The target is an SGNH hydrolase-type esterase domain-containing protein from Bacteroidota.

Target sequence: MLVRFREDVINLKPKAVVILAGTNDIAENTGSYDPDFTFGNITSMVKLAQANNIKVVLASVLPASAFRWRTSVQDVPNKIMQLNERLKNYAREQKLVYLDYHSALKNDQNGLSEDMAPDGVHPTPAAYKIMASLAQEALRKVLK

Starting minibinder sequence: MKKYRVKPYPTIRMRLPRSPDDAADFPVIALDADDGQTGYAIDEDDGLVTLQFENGDQFLYNKSDLEEIE

Here is the predicted structure of the unmutated complex.
């Protein structure tokens, strides 16, 4: 969320940030999902970080098959993959390091396996360890 | 529960979701954003420590970025 991004990131004045956002939007935790609005908010976070001399790694949204707390949200894997395609293209166009968590963690159903996320959404310690390793590698590329 | 202080310039700082309905937007910050702050370890596995801070926020760190406080 763009409002919390200022308090959680910009005001802390980090050297770099990994921006991982969009799951709450697709899950409709903050209202109906609007792909253009969500994408615009993510690119606004990128621009705000860059304007404050913060290096940016743009991450793909994690895989998910469904949201157990909001079963009315359908077509979850495709919504995630469509947003990730836009994010990947944006990162390429803006010459950002792209951190592809989605490809690294997805199962054959384009979701998270039970050992990676028992509820299909919230990572286990094992999944966080993989994410931390990938994030360290990506951050090294921008902090040279 | 063990108490830790965050050292300068942690290599990883991954924010965790606050509730099951918070579907986990996780900015990772490669700076000393929490330098000198202290929190309680609520999970520790394989060199990674999850700290909970007084405001309820939870972050994942490399254990090597933390100093245990007695």
């Amino acid at each position: 969320m763009l409002v919390r991004f200022r308090e959680d990131v910009i005001n802390l004045k980090p050297k770099a940030v990994v921006i991982l956002a969009g799951t709450n939007d697709i899950a409709e935790n903050t209202g109906s999902y609007d792909p253009d609005f969500t994408f615009g908010n993510i690119t606004s976070m990128v621009k705000l970080a860059q304007a404050n001399n913060i290096k940016v790694v743009l991450a793909s949204v994690l895989p998910a098959s469904a949201f157990r707390w909001r079963t009315s949200v359908q077509d979850v894997p495709n919504k995630i993959m469509q947003l990730n395609e836009r994010l990947k293209n944006y990162a390429r166009e803006q010459k950002l390091v792209y951190l592809d968590y989605h490809s690294a963690l997805k199962n054959d159903q384009n979701g998270l396996s039970e050992d990676m996320a028992p509820d299909g959404v919230h990572p286990t310690p094992a999944a966080y360890k993989i994410m931390a390793s990938l994030a360290q590698e990506a951050l090294r590329k921008v902090l040279k | 529960m063990k108490k830790y202080r965050v050292k300068p310039y942690p290599t990883i700082r991954m924010r965790l979701p606050r509730s099951p309905d918070d579907a986990a937007d996780f900015p990772v910050i490669a700076l000393d954003a929490d330098d000198g702050q202290t929190g309680y370890a609520i999970d520790e596995d394989d060199g990674l420590v999850t700290l909970q801070f007084e405001n309820g926020d939870q972050f994942l760190y490399n254990k090597s970025d933390l100093e245990e406080i007695e």

All structures and effects on binding described here are computed predictions, not measurements.

Binder V28, in a strand, makes a backbone hydrogen bond with the target's V18 and packs against its V18 and A135. What does V28S do?

Prediction: The mutation is predicted to be neutral, and the starting design remains the baseline. Serine only grazes the target's V17 and V18, without a steady backbone bond. The rest of the interface apparently makes up for the loss.

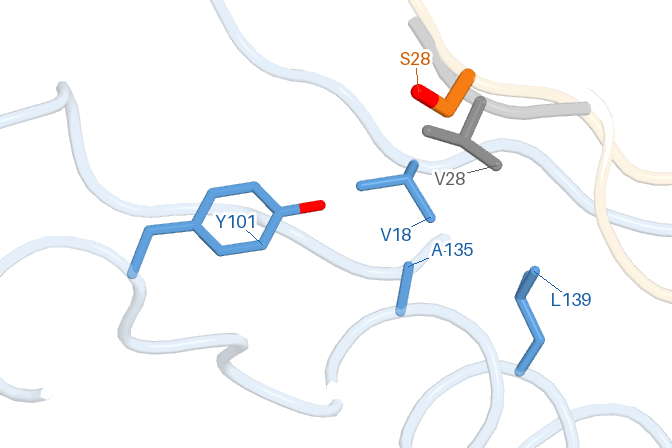
V28S beside target V18, Y101, A135 and L139, with the old side chain gray, the new one orange and target residues blue. The close-ups each come from a single predicted structure, whose polar contacts are dashed; some don't hold up in repeat predictions, and the text doesn't count them.

Binder A33, in a loop, brushes the target's L12, while strand residue L48 packs against the target's K129. How does a candidate with A33M and L48D fare?

Prediction: It is inferior by the score and is dropped. No reliable binding mode emerges, so there are no new contacts to examine. This pair alone cannot show whether the added bulk or the new charge is responsible.

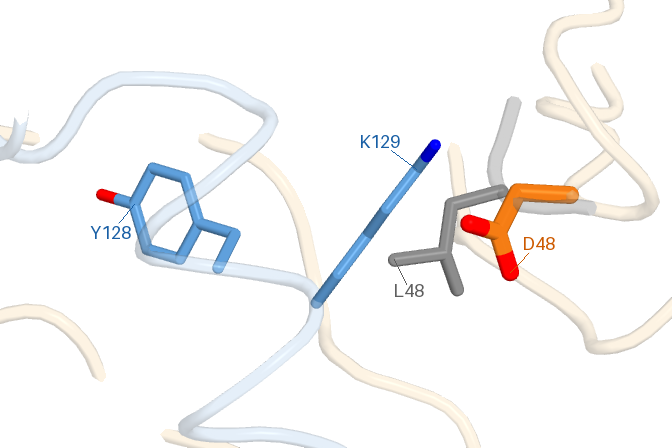
L48D with target Y128 and K129.

Suppose binder V28, which lies against the target's V18 and A135, becomes threonine. What follows from V28T?

Prediction: The change is predicted to be tolerated, without displacing the baseline. Threonine keeps the backbone bond and packing with target V18 but loses A135, and binder I29 picks up target L12. Its valine-like branched shape probably suits the strand.

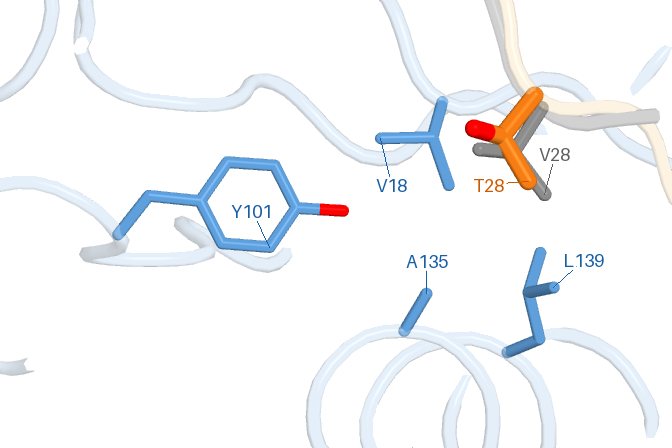
V28T with target V18, Y101, A135 and L139.

Binder R13, in a strand, lightly touches the target's L12, and loop residue R18 sits near the like charge of the target's R4. What happens with R13I and R18S together?

Prediction: The modelled interface deteriorates, and the baseline stands. The candidate cannot be placed on the target with confidence. Removing a repulsion might be expected to help, so the old contacts do not explain this result, and neither mutation can be singled out.

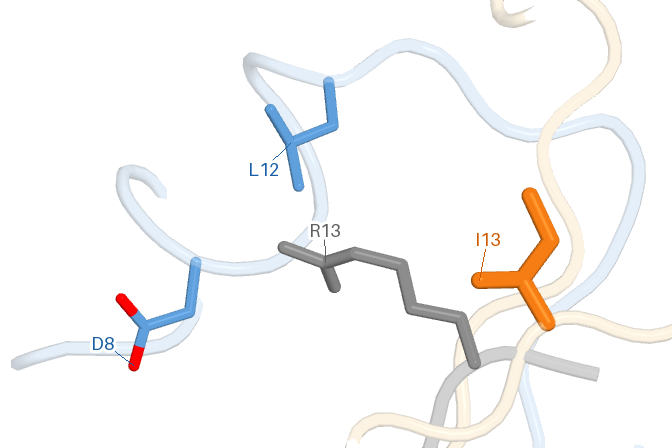
R13I near target D8 and L12.

Binder strand residue M14 rests against the target's helical residues Y128, M131 and A132. What is the effect of M14Q?

Prediction: The mutation is predicted to be deleterious and is not kept. No dependable pose is found. Glutamine is about as long as methionine, but its polar amide is probably a poor match for this largely hydrophobic patch.

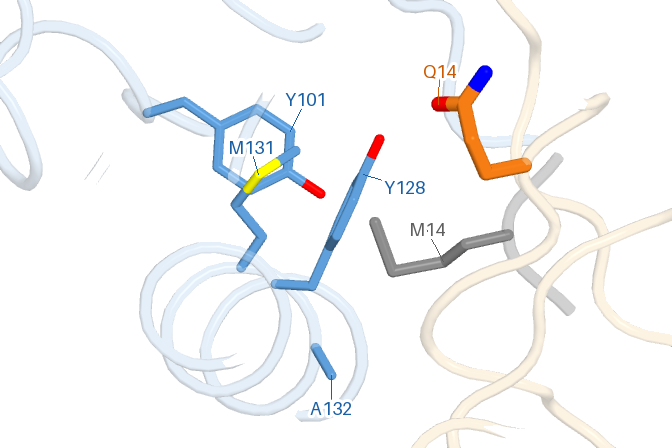
M14Q among target Y101, Y128, M131 and A132.

Binder loop residue D22 has a backbone hydrogen bond to the target's H122, and V28 contacts the target's V18 and A135. How does D22G with V28I compare?

Prediction: The two designs are about level by the score, so the baseline is unchanged. Glycine keeps the bond to target H122, which evidently needs no aspartate side chain. Isoleucine, another branched hydrophobic residue, reproduces valine's contacts.

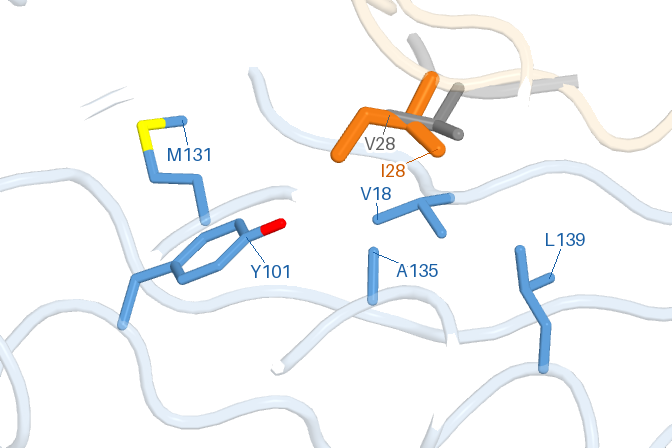
V28I with target V18, Y101, M131, A135 and L139.

In a binder loop, A23 packs against the target's T23 and W69 and makes a backbone hydrogen bond to its N24. What does A23Q bring?

Prediction: The predicted effect is negligible, and the mutation is left behind. Glutamine preserves the contacts with target T23 and N24 but gives up W69. There seems to be room for a longer side chain, though little reward.

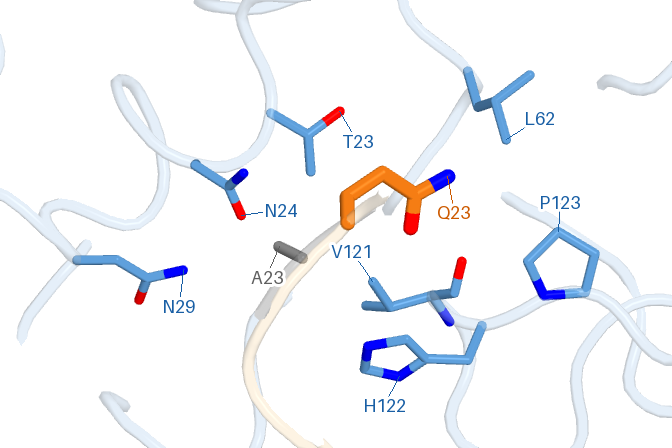
A23Q with nearby target residues, including T23, N24, N29 and H122.

Next along that loop, binder A24 makes only glancing contact with the target's L20, T23 and N24. How does A24T fare?

Prediction: It is predicted to be neutral and is not adopted. Threonine packs against target T23, while binder I29 loses its contact with target V9. The small gain and loss may offset each other.

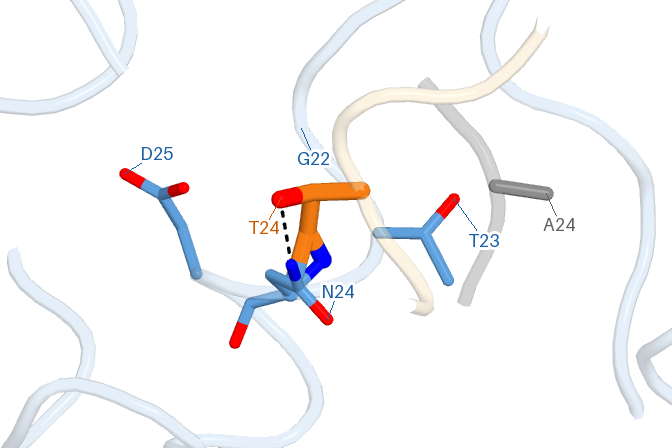
A24T near target G22, T23, N24 and D25, with the old binder laid onto the new pose.

What happens when L48D is made alone, replacing the binder leucine that lies against the target's K129?

Prediction: It is predicted to be damaging, and leucine stays. Again no trustworthy pose forms, so this mutation is sufficient to harm the model without A33M. Although aspartate could pair with lysine, leucine probably serves better by covering the lysine's hydrocarbon stem, and may also support the binder's fold.

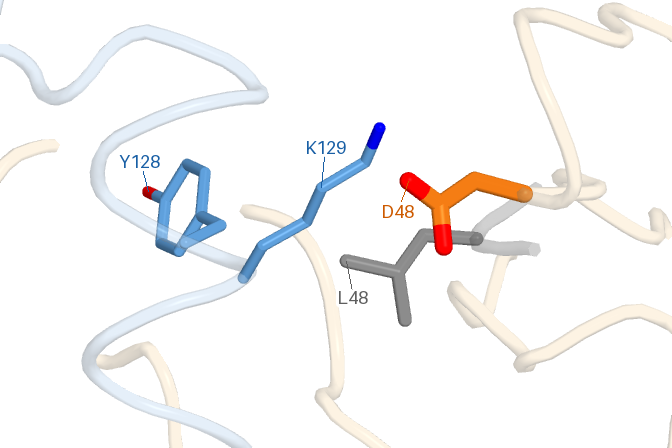
L48D beside target Y128 and K129.

Binder L31, in the loop just after the strand holding V28, skims the target's P14 and K15. What does L31H do?

Prediction: The modelled interface improves, and this candidate becomes the baseline. Histidine itself only grazes target P14, but binder D25 now packs against target N24 and binder F26 against target M131. Local contacts do not explain the gain, which may come from a shift in how the binder sits.

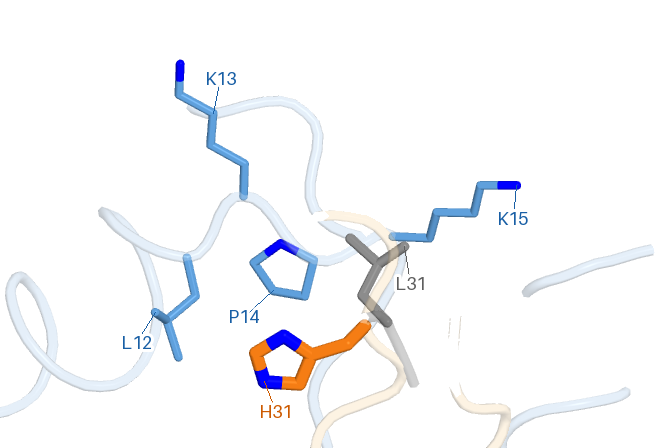
L31H with target L12, K13, P14 and K15.

With H31 in place, binder loop residue A33 still has just a light contact with the target's L12. What is the effect of A33D?

Prediction: The mutation is predicted to be beneficial and joins the baseline. D33 forms a backbone hydrogen bond with target L12. Binder I29 gains packing on target L12 and V17, and H31 on target L143, while binder I12 and F26 lose target A132 and Y128, respectively. With no new salt bridge, the benefit probably comes from a repositioned loop.

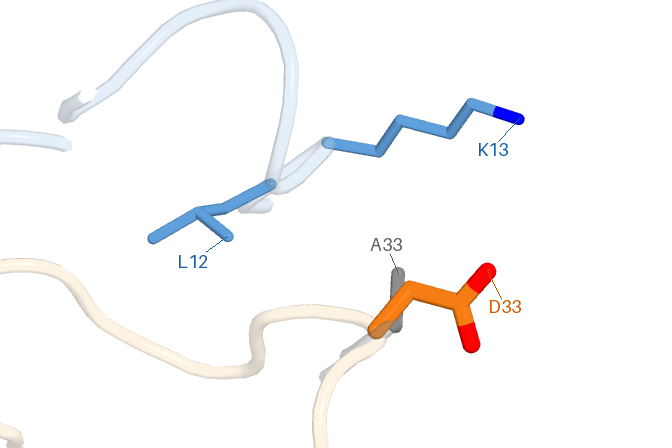
A33D beside target L12 and K13.

Binder loop residue D32 packs against the target's L12 and P14, and strand residue D45 forms a salt bridge with the target's K129. How does D32Y with D45S compare?

Prediction: This candidate is far superior by the score, and both mutations are carried forward. Y32 packs against the same target residues, and S45 hydrogen-bonds to K129. Binder H31 gains a backbone bond with target K15 and binder I12 regains target A132, while binder D33 and D34 lose their contacts with target L12. An aromatic ring plausibly suits leucine and proline better than a carboxylate does, but neither mutation is tested alone.

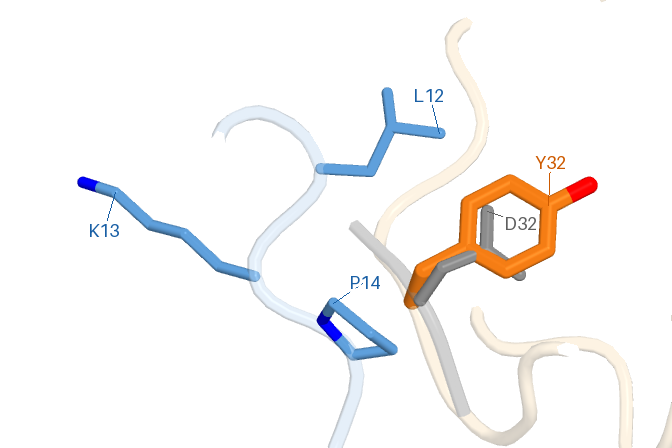
D32Y with target L12, K13 and P14.

Binder strand residue A30 now makes backbone hydrogen bonds with the target's K15 and A16 and packs against its L139. What follows from A30V?

Prediction: The predicted effect is negative, so alanine is retained. Valine keeps those contacts and adds packing on target A16, but binder H31 loses its backbone bond with target K15. The extra bulk may pry the end of the paired strands apart.

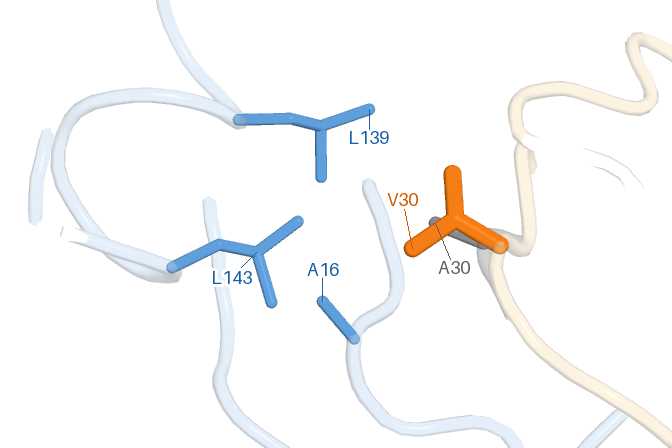
A30V with target A16, L139 and L143.

Binder K63 sits in a loop and has no steady contact with the target. What does K63A do?

Prediction: It is predicted to be tolerated, leaving the baseline as it is. Alanine makes no lasting contact either, as expected away from the interface. Binder P20 loses its packing on target W69, at no evident cost.

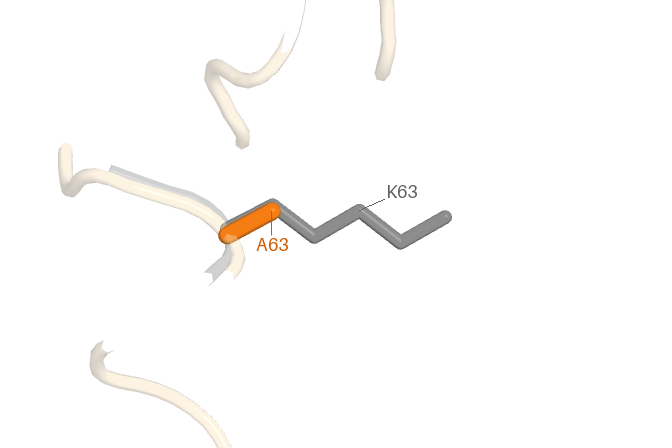
K63A, with no target residue close enough to be drawn.

Binder H31 packs against the target's K15 and L143 and shares a backbone hydrogen bond with that K15. How does H31F fare?

Prediction: The modelled interface deteriorates sharply, and histidine stays. No convincing pose remains. Since histidine also outperforms leucine in the earlier comparison, this position may favor a compact, polar ring over a purely hydrophobic side chain.

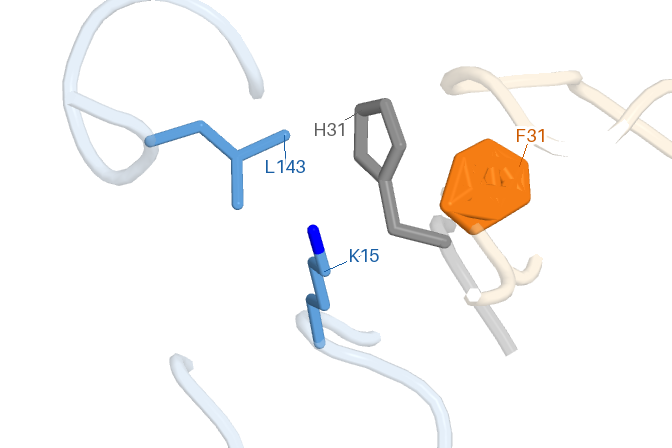
H31F beside target K15 and L143.

In the current baseline, binder A24 packs against the target's T23 and N24. What is the effect of A24D?

Prediction: The mutation is predicted to be neutral and is not taken up. Aspartate packs against target A21 and T23 and hydrogen-bonds to the backbone of target G22, T23 and N24. The cost of stripping water from its charge may cancel the value of these bonds.

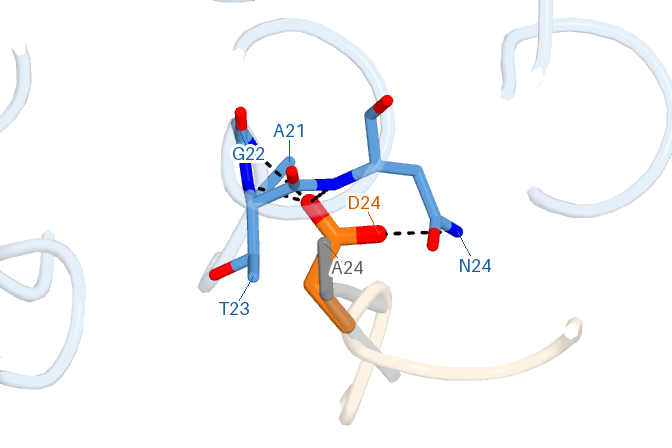
A24D with target A21, G22, T23 and N24.

Binder strand residue D43 is only in slight contact with the target's P125 and K129. What does D43E change?

Prediction: The score hardly moves, and the baseline holds. The longer glutamate packs against target P125, and binder A23 gains target W69, but binder P17 and P20 lose target Y128 and W69, respectively. This looks like an even exchange of contacts.

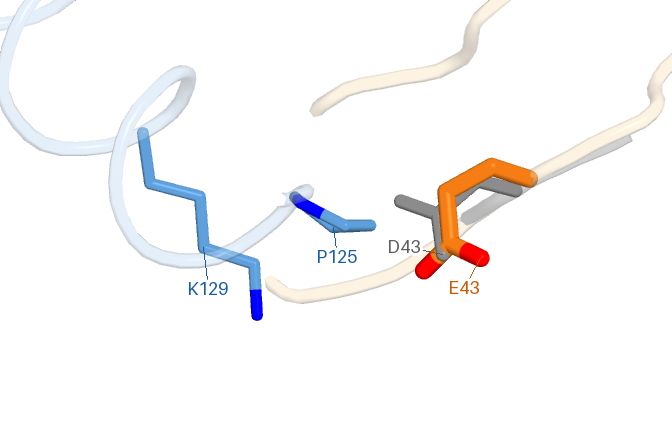
D43E near target P125 and K129.

Binder loop residue D46 now just brushes the target's K129. How does D46E compare?

Prediction: It is predicted to make little difference, so aspartate remains. Glutamate also only brushes target K129. Its extra reach yields no salt bridge, suggesting that this position is peripheral in the current pose.

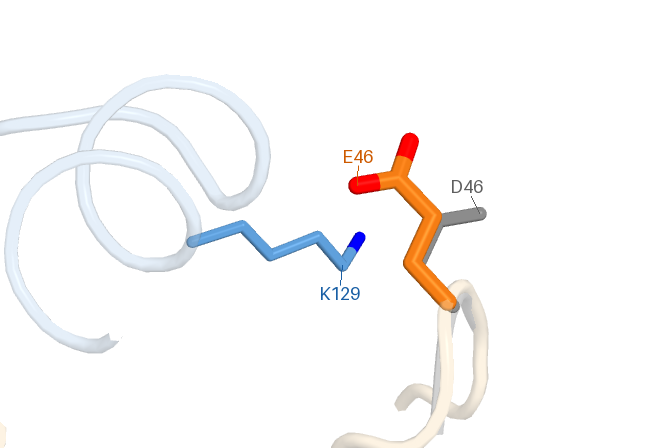
D46E beside target K129.

Binder V28 still packs against the target's V18 and bonds to its backbone. What happens with V28L?

Prediction: The change is predicted to be tolerated but is not kept. Leucine preserves both interactions. Binder D22 gains hydrogen bonds to target N24 and H122, and binder F26 packs against target R4, while binder I12 and P20 lose target A132 and W69, respectively. With serine, threonine and isoleucine also accepted, position 28 appears undemanding.

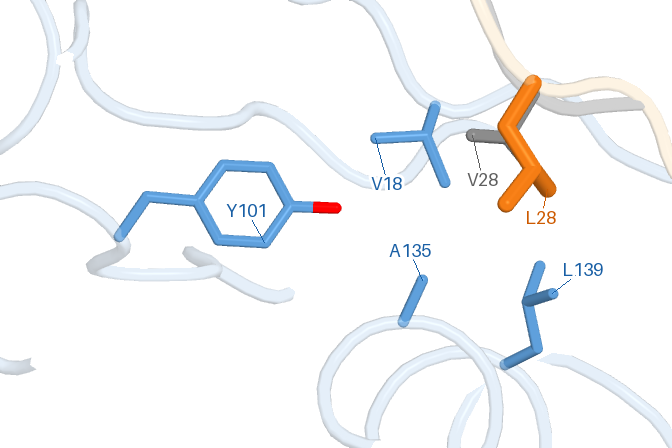
V28L with target V18, Y101, A135 and L139.

The best design overall carries L31H, D32Y, A33D and D45S. It is far superior to the start by the score, and its interface is predicted with confidence.

Final sequence: MKKYRVKPYPTIRMRLPRSPDDAADFPVIAHYDDDGQTGYAIDESDGLVTLQFENGDQFLYNKSDLEEIE

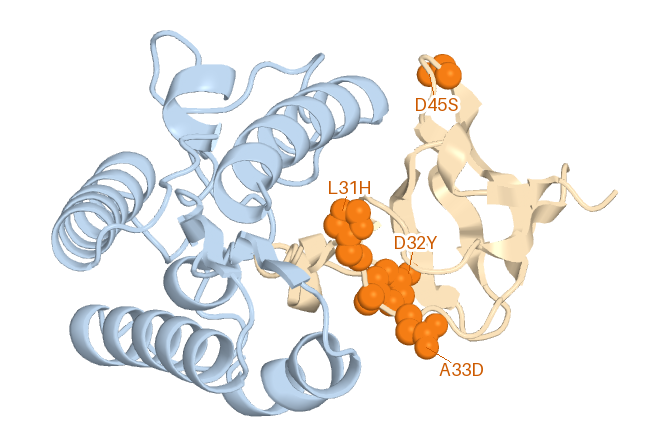
The whole final complex, with the target pale blue, the binder pale orange and the side chains that differ from the start as orange spheres.

For this target, the predictions favor a binder that pairs backbone to backbone along the target's K15 to L20, through binder F26, V28, A30 and H31. Position 28 accepts varied side chains, whereas small alanine is preferred to valine at 30. The adjoining loop does best with histidine at 31, aspartate at 33 and tyrosine at 32 against target L12 and P14, although tyrosine shares its credit with serine at 45.

The models also favor hydrophobic side chains on the target's helix, with binder M14 against Y128, M131 and A132, and binder L48 against K129. Glutamine at 14, aspartate at 48 and especially phenylalanine at 31 are predicted to be damaging, as is R13I combined with R18S. Extra contacts from binder positions 24 and 43 bring no predicted advantage.